# Shaping a nanobody against a pterin dehydratase

The target is 4a-hydroxytetrahydrobiopterin dehydratase from Paracoccus. Its binding site lies mostly on helices and extends into the C-terminal tail. The binder is a 114-residue nanobody, numbered sequentially rather than by an antibody scheme.

Target sequence: MTTPDQPGGLLSEAQVQARLDGLDGWGPSADGKAIARRFNVKGYARAVELANLAAWLGNQLNHHADIRFGWGYCEVSFTSHDAGGLTERDLDGARRLNRVLAEAGTRDA

Starting nanobody: QVQLVESGGGLVQVGGSLRLSCVVSGSSFSFSVIGWYRQAPGKRREMVADILGASMINYAGSVKGRFTISRDNAKKTSYLQMNNVKPEDTGVYYCRLLGLGIYWGQGTQVTVSS

Predicted complex (target, then binder):
């Protein structure tokens, strides 16, 4: 039986890539210490709504993304500063954001 | 123009049940976080429950197991089912929407009598 590398801690590059393969739209930062997804949305109001939703999600998870948005986009980035890179919390944040948006966004658009 | 209208408040006996409704207009409902908050006299407004999509539901510890939040996106309505109510559940219940901004309804009074 294999155990995860560094449970609750820093994920290896292989572990991150394996998780990203199943995680639509998310990719690693250049230094590999963060993951991000840029959401393309209609106009500024949708970008603000997405930013508020992502911020709310961060509070629920007690794990907060950096969020950047402008006209037509919102970019959400996760990293675990206390670990110096990516942990399961980052991947879980990304996965949950994707799930919530899939459940919500297609019917009101 | 975003509007939230709560209804369903009233007098309920200890141990009884009551269902609150919040109808939302002027907003993208499905993409929004809907919450219920309450405020007793002299106390701060506190979160009771909130919901996003189908899978992110949270309850305050004091109501978990007794209250159920739900939403009907077709009707742009959230419900708070209050079961086994206690005197400490007395207060004004507010619906809250987080979307483009934060919006509140005017509140509906719930009074639990012994």
């Amino acid at each position: 039986m294999t155990t995860p590398d560094q449970p609750g801690g820093l994920l290896s590059e292989a572990q991150v890539q394996a998780r990203l393969d199943g995680l639509d739209g998310w990719g690693p930062s250049a230094d590999g210490k963060a993951i991000a997804r840029r959401f393309n949305v209609k106009g500024y109001a949708r970008a603000v709504e997405l930013a508020n939703l992502a911020a709310w999600l961060g509070n629920q998870l007690n794990h907060h993304a950096d969020i950047r948005f402008g006209w037509g986009y919102c970019e959400v980035s996760f990293t675990s500063h206390d670990a110096g890179g990516l942990t399961e919390r980052d991947l879980d944040g990304a996965r949950r954001l994707n799930r919530v948006l899939a459940e919500a966004g297609t019917r009101d658009a | 123009q975003v509007q939230l209208v709560e209804s369903g408040g009233g007098l309920v006996q200890v141990g009884g049940s009551l269902r609150l409704s919040c109808v939302v207009s002027g907003s993208s409902f499905s993409f929004s976080v809907i919450g219920w908050y309450r405020q007793a006299p002299g106390k701060r407004r506190e979160m009771v429950a909130d919901i996003l999509g189908a899978s992110m539901i949270n309850y305050a510890g004091s109501v978990k197991g007794r209250f159920t939040i739900s939403r009907d996106n077709a009707k742009k309505t959230s419900y708070l089912q209050m079961n086994n109510v206690k005197p400490e559940d007395t207060g004004v219940y507010y619906c809250r929407l987080l979307g483009l901004g934060i919006y509140w309804g005017q509140g509906t009074q719930v009074t639990v009598s012994s």

Every structure and outcome here is computed, and nothing about binding has been measured. Each mutant is built on the running best, initially the starting nanobody, and compared with it. Mutations are always in the binder, and target residues are marked as such.

## V33I, A54T, M56L and I102G

Val33 in CDR1 rests on target Trp56. In CDR2, Ala54's backbone hydrogen-bonds to target Glu103, and Met56 lies against target Trp56, Leu57, Gln60 and Val100. Ile102 in CDR3 has no steady partner. What do these four mutations do together?

Prediction: Binding is weaker, and the mutant has no reliable placement. Added branching may disturb the packing, but no single mutation can be blamed.

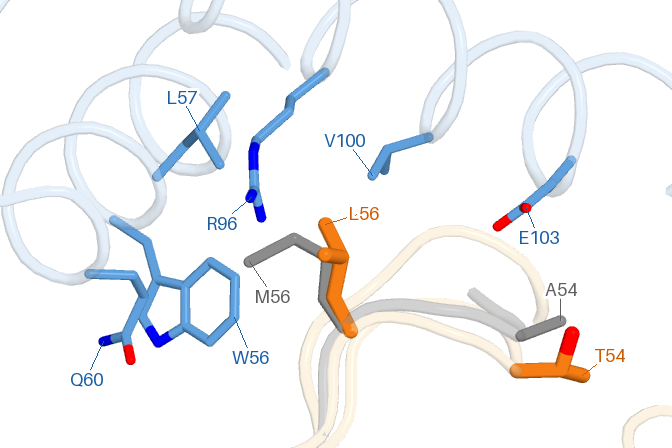
M56L and A54T, overlaid on the earlier pose near target Trp56 and Glu103, with old side chains gray, new ones orange and target residues blue. Dashes in these pictures mark polar contacts in a single prediction; the description keeps to bonds found in a majority of the models.

## G53W and N58G

In CDR2, Gly53 grazes target Glu103, while Asn58 hydrogen-bonds to target Gln60. What happens if one gains a large ring and the other loses its side chain?

Prediction: The pair is predicted to weaken binding, leaving the pose uncertain. Tryptophan may crowd the loop, though the effects are not separated.

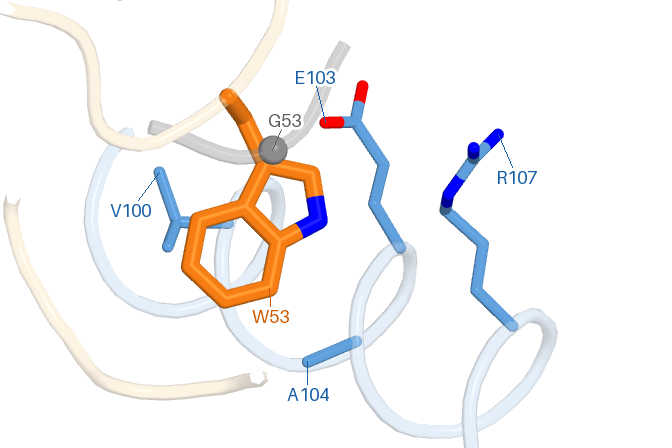
G53W near target Val100, Glu103, Ala104 and Arg107.

## V33G, D50R, S55G and L98Y

Val33, Asp50 (CDR2) and Leu98 (CDR3) all touch target Trp56, with Asp50 also hydrogen-bonding to it. Leu98 reaches target Asn52 too, and Ser55 (CDR2) hydrogen-bonds to target Glu103. Can these contacts be recast?

Prediction: Predicted binding is weaker, with no dependable pose. Changing size and charge around the tryptophan may spoil the fit.

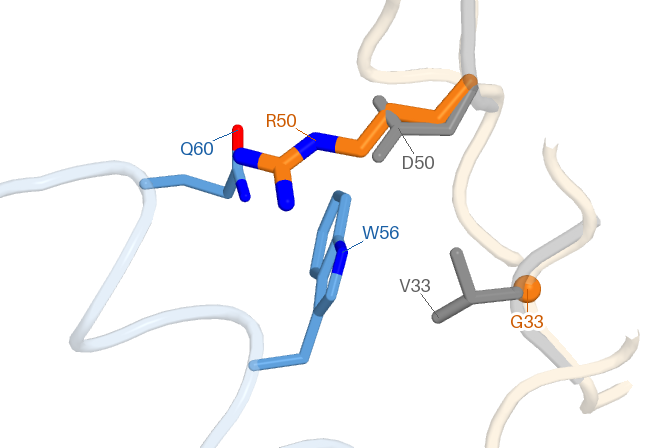
D50R and V33G, overlaid on the earlier pose beside target Trp56 and Gln60.

## S30R and V33Y

Ser30 in CDR1 hydrogen-bonds to target Asp108, and Val33 meets target Trp56. Would arginine near the acid and tyrosine near the ring help?

Prediction: Binding weakens. The docking is too uncertain to show a salt bridge or ring stacking, and either larger residue might lack room.

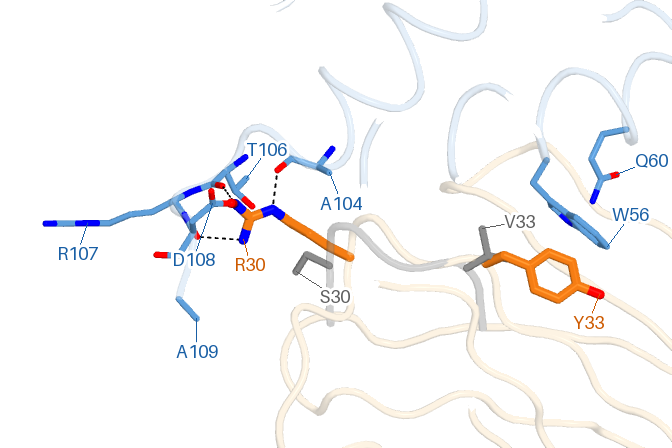
S30R and V33Y with target Trp56, Gln60 and Asp108.

## F29Y and S30Y

Phe29 in CDR1 only brushes target Asp108, the hydrogen-bond partner of Ser30. How do neighbouring tyrosines fare here?

Prediction: They are expected to weaken binding. Their hydroxyls could in principle pair with aspartate, but no trustworthy pose emerges to explain the result.

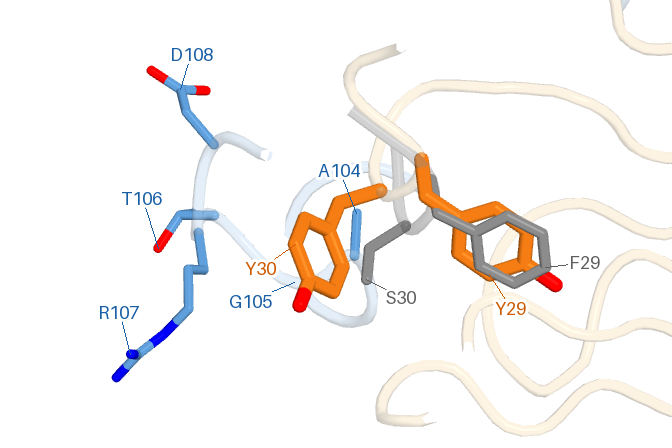
S30Y and F29Y beside target Ala104 through Asp108.

## L52V, G53Y, A54Y and G99Y

Leu52 in CDR2 nestles against target Leu53, Trp56 and Val100. Gly53 and Ala54 sit by target Glu103, and the backbone of Gly99 in CDR3 hydrogen-bonds to target Asn52. Can added rings offset a shorter residue 52?

Prediction: Modelled binding is weaker and the placement unresolved. Lost hydrophobic reach or crowding at either glycine could be responsible.

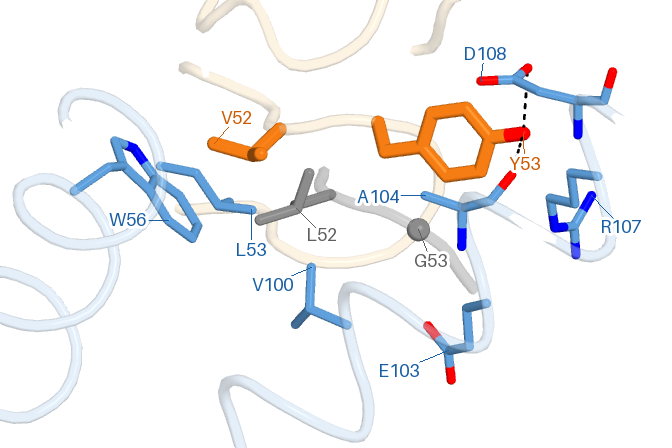
L52V and G53Y near target Leu53, Trp56, Val100 and Glu103.

## V33R and N58S

Val33 contacts target Trp56, and Asn58 hydrogen-bonds to target Gln60. What follows from a long cation at the first and a shorter polar group at the second?

Prediction: This mutant is predicted to weaken binding and finds no clear pose. Arginine can stack on tryptophan, but may be too long for this spot.

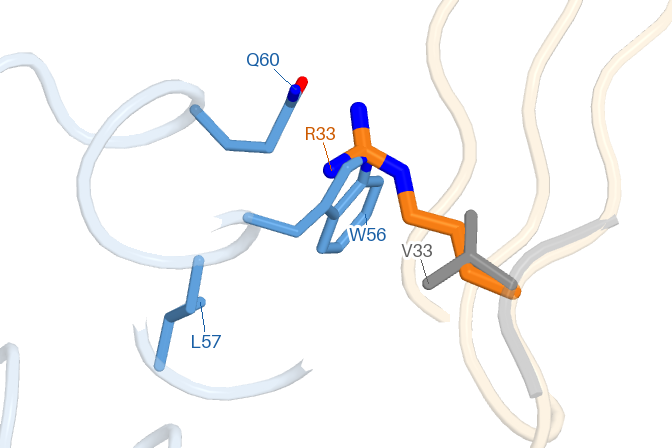
V33R, overlaid on the earlier pose by target Trp56, Leu57 and Gln60.

## S30N, F31Y, A54Y and L100F

Ser30 bonds to target Asp108, and Phe31 in CDR1 touches target Glu49, Leu50 and Leu101. Ala54's backbone bonds to target Glu103. Leu100 in CDR3 covers target Ala45 and Val48, its backbone bonding to target Asn52. Is there room for four larger residues?

Prediction: Predicted binding is stronger, and this becomes the running best. Asn30 packs against target Ala104 and hydrogen-bonds to its backbone, while Tyr31 lies on target Leu101 and Ala104. Tyr54 keeps the backbone bond and adds packing against target Glu103. Phe100 retains the hydrophobic contacts but loses the backbone bond. Broader coverage of the helices may explain the gain, which belongs to the group.

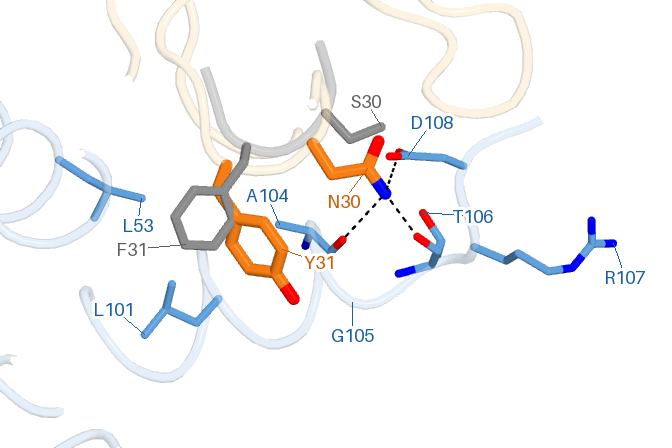
F31Y and S30N near target Leu101, Ala104 and Asp108.

## G99T

Gly99 hydrogen-bonds through its backbone to target Asn52. Does a small branched side chain suit this position?

Prediction: Threonine alone is predicted to weaken binding, and the pose becomes unreliable. The loop may need glycine's compactness or its unusual range of backbone angles.

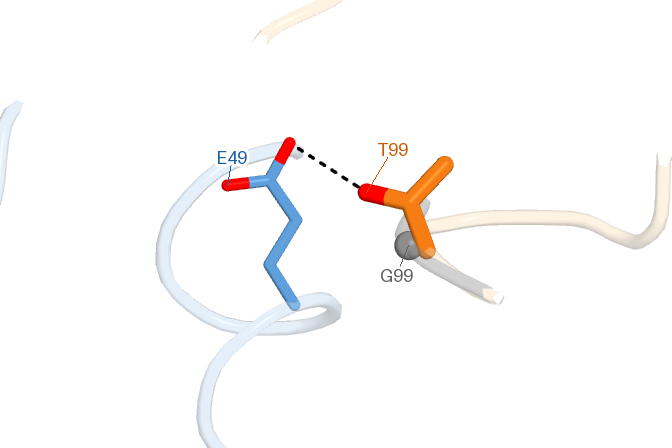
G99T beside target Glu49.

## Y54F and N58S

Tyr54 packs against target Glu103 and bonds to it through the backbone, while Asn58 bonds to target Gln60. What comes of removing a hydroxyl and shortening residue 58?

Prediction: Binding is much stronger, and both mutations enter the running best. Phe54 keeps its contacts and also reaches target Asp108 and Ala109, whereas Ser58 hardly meets target Gln60. Ser55 gains packing on target Arg99, Met56 reaches target Arg96, and Phe100 regains the backbone bond to target Asn52. Asp50 loses its hydrogen bond to target Trp56.

The nanobody seems to settle differently, trading some polar contacts for wider packing, though neither mutation can take sole credit. N58S also appears in the V33R mutant, so a losing combination does not rule out each of its parts.

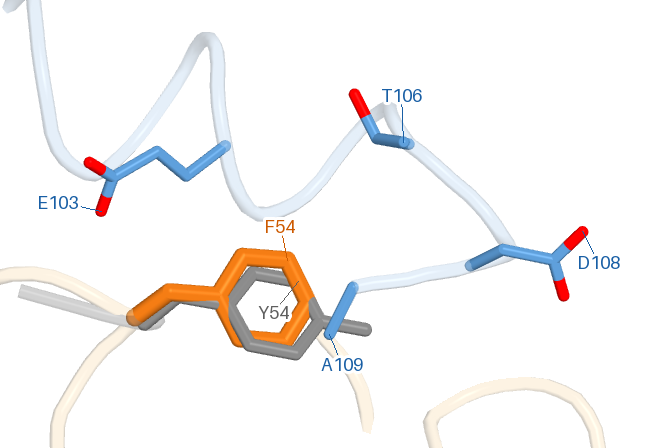
Y54F with target Glu103, Thr106, Asp108 and Ala109.

## G99F

Gly99 still offers its backbone to target Asn52. Could an aromatic ring add useful surface here?

Prediction: Computed binding is far weaker, without a credible pose. Since threonine also loses, the likely difficulty is giving up glycine, whatever the replacement's polarity.

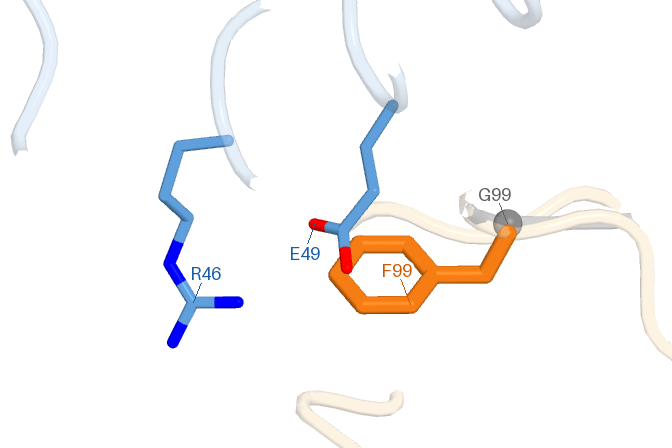
G99F, overlaid on the earlier pose near target Arg46 and Glu49.

## D50T

Asp50 now packs against target Trp56 without a hydrogen bond. Can neutral threonine do the same job?

Prediction: D50T is predicted to weaken binding greatly. Thr50 still touches target Trp56, but Leu52 and Met56 lose contact with that ring, and Ser55 leaves target Arg99. Aspartate may help position the rest of CDR2, so a residue can matter beyond its own contacts.

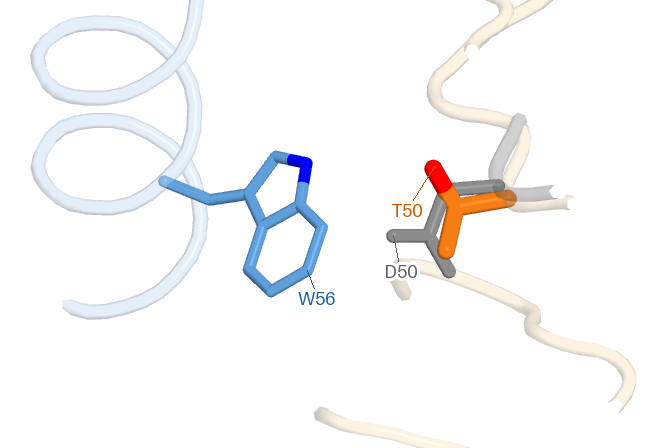
D50T beside target Trp56.

## F54T and S58I

Phe54 bonds to target Glu103 through its backbone and lies across target Glu103, Asp108 and Ala109. Ser58 skims target Gln60. What if both become branched residues?

Prediction: Predicted binding falls sharply, and the placement is in doubt. Threonine probably covers less surface than the ring, and isoleucine may crowd position 58.

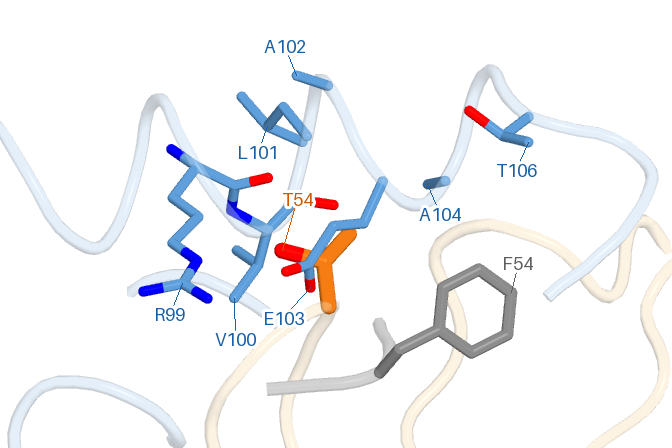
F54T, overlaid on the earlier pose by target Arg99, Val100 and Glu103.

## G53N

Gly53 only lightly touches target Val100 and Glu103. Could asparagine turn that proximity into a hydrogen bond?

Prediction: Binding is much weaker, with no convincing pose. Sparse contact need not mean free space, and glycine may permit the turn or close approach that CDR2 requires.

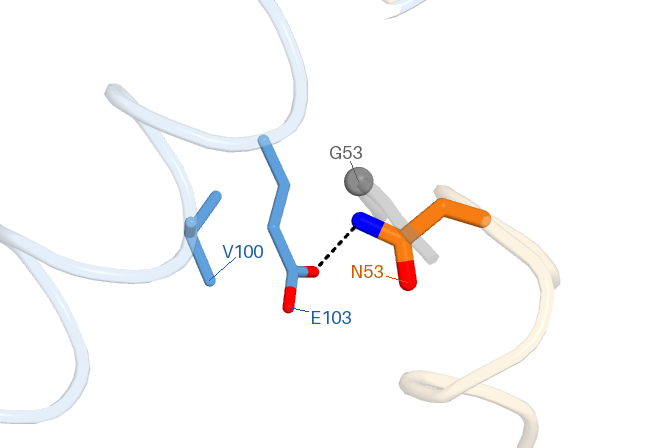
G53N near target Val100 and Glu103.

## V33G and L98I

Val33 and Leu98 both press on target Trp56, and Leu98 also touches target Asn52. What happens when one side chain goes and the other shifts its branch?

Prediction: Together they are predicted to weaken binding markedly. The pose is unsettled, but a gap beside the tryptophan is a plausible cause.

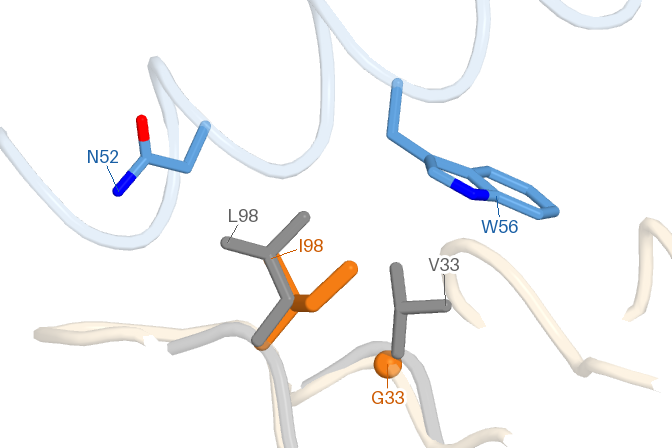
L98I and V33G, overlaid on the earlier pose with target Asn52 and Trp56.

## S58A

Ser58 makes only glancing contact with target Gln60. Does its hydroxyl matter?

Prediction: Removing it is predicted to strengthen binding, and Ala58 joins the running best. Alanine touches target Gln60 just as lightly, so the contacts do not explain the gain. Perhaps it avoids the cost of taking an unpaired hydroxyl out of water.

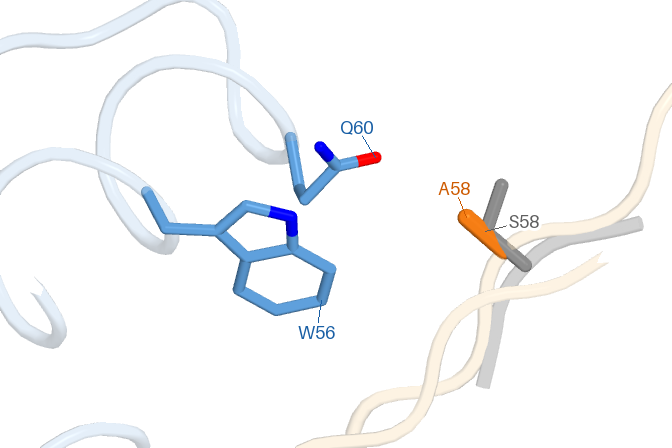
S58A near target Trp56 and Gln60.

## Y31L, D50M, S55N and G99N

Tyr31 now contacts target Arg46, Leu101 and Ala104, and Asp50 touches target Trp56. Ser55 lies against target Arg99 and bonds to target Glu103 through both side chain and backbone. Gly99's backbone bonds to target Asn52. How does a change across all three loops fare?

Prediction: Modelled binding is far weaker, and no pose is secure. Positions 50 and 99 are already sensitive on their own, so this says little about the other two.

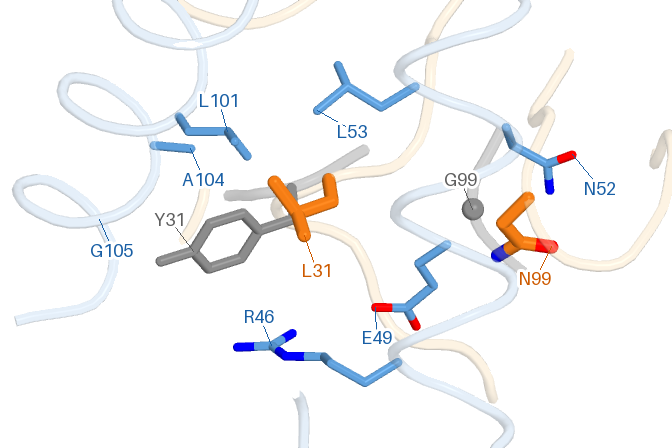
Y31L and G99N with target Arg46, Glu49, Asn52 and Leu101.

## G53S and G99H

Gly53 sits lightly by target Val100 and Glu103, and Gly99's backbone bonds to target Asn52. Can serine and histidine add polar contacts?

Prediction: A large loss of binding is expected, with uncertain docking. This fits the idea that both loops depend on glycine, although serine's own effect is not isolated.

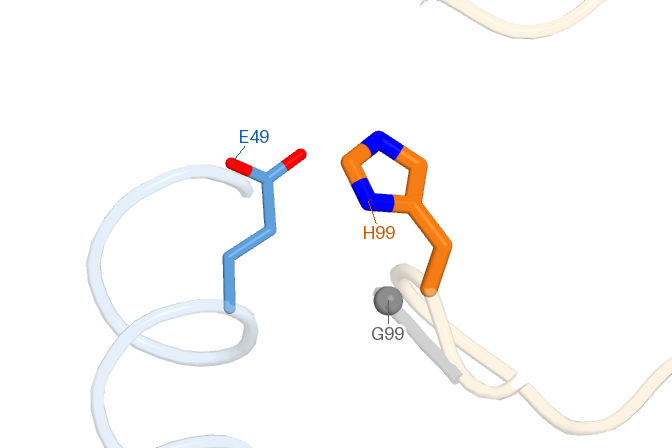
G99H beside target Glu49.

## V33S

Val33 lays its methyl groups against target Trp56. Will a small polar residue serve instead?

Prediction: Binding weakens substantially, and the mutant cannot be placed reliably. Serine probably gives up useful nonpolar packing. Isoleucine, glycine, tyrosine and arginine also lose here, though only in combinations, suggesting that both size and chemistry matter.

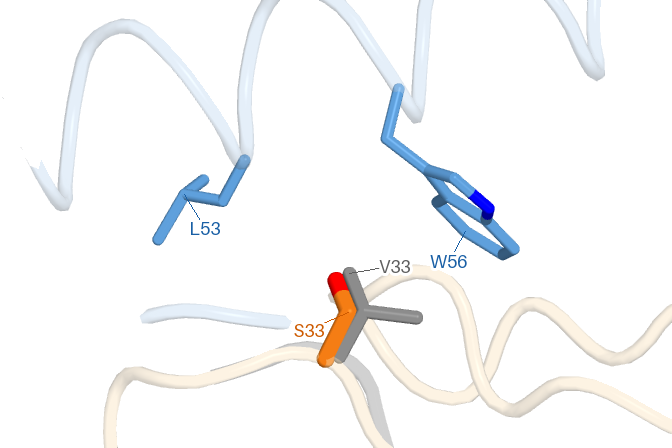
V33S, overlaid on the earlier pose near target Leu53 and Trp56.

## What this target wants from a binder

The overall best is the S58A mutant, which differs from the start by S30N, F31Y, A54F, N58A and L100F. Its predicted binding is much stronger than the starting nanobody's, and its interface is modelled with confidence.

Final nanobody: QVQLVESGGGLVQVGGSLRLSCVVSGSSFNYSVIGWYRQAPGKRREMVADILGFSMIAYAGSVKGRFTISRDNAKKTSYLQMNNVKPEDTGVYYCRLLGFGIYWGQGTQVTVSS

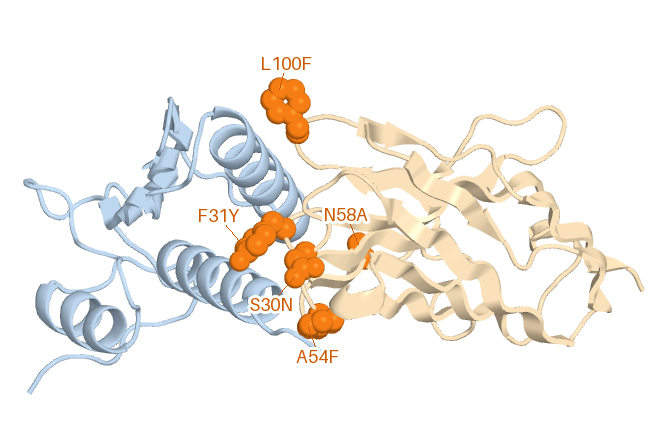
The final complex, with the target pale blue, the binder pale orange and side chains that differ from the start as orange spheres.

The predictions favor close packing around target Trp56, supplied by the binder's Val33, Asp50, Leu52, Met56 and Leu98. That means a compact hydrophobic side chain at 33, aspartate at 50, and longer nonpolar side chains at the others.

Around this core, they favor aromatic rings: Tyr31 against target Arg46, Leu101 and Ala104, Phe54 against target Glu103 and Ala109, and Phe100 against target Ala45 and Val48. These arrive in combinations, so their individual worth is uncertain. Small polar residues provide hydrogen bonds, from Ser28 to target Glu49, Asn30 to the backbone of target Ala104, and Ser55 to target Glu103. The binder's backbone also bonds to target Glu103 at 54 and 55, and to target Asn52 at 99 and 100. At 58, alanine is preferred to serine.

The predictions argue most clearly against replacing Gly53 or Gly99, putting serine at 33, or exchanging Asp50 for threonine. They favor keeping both glycines and the residues around the target's tryptophan, and seeking extra contact at the edges.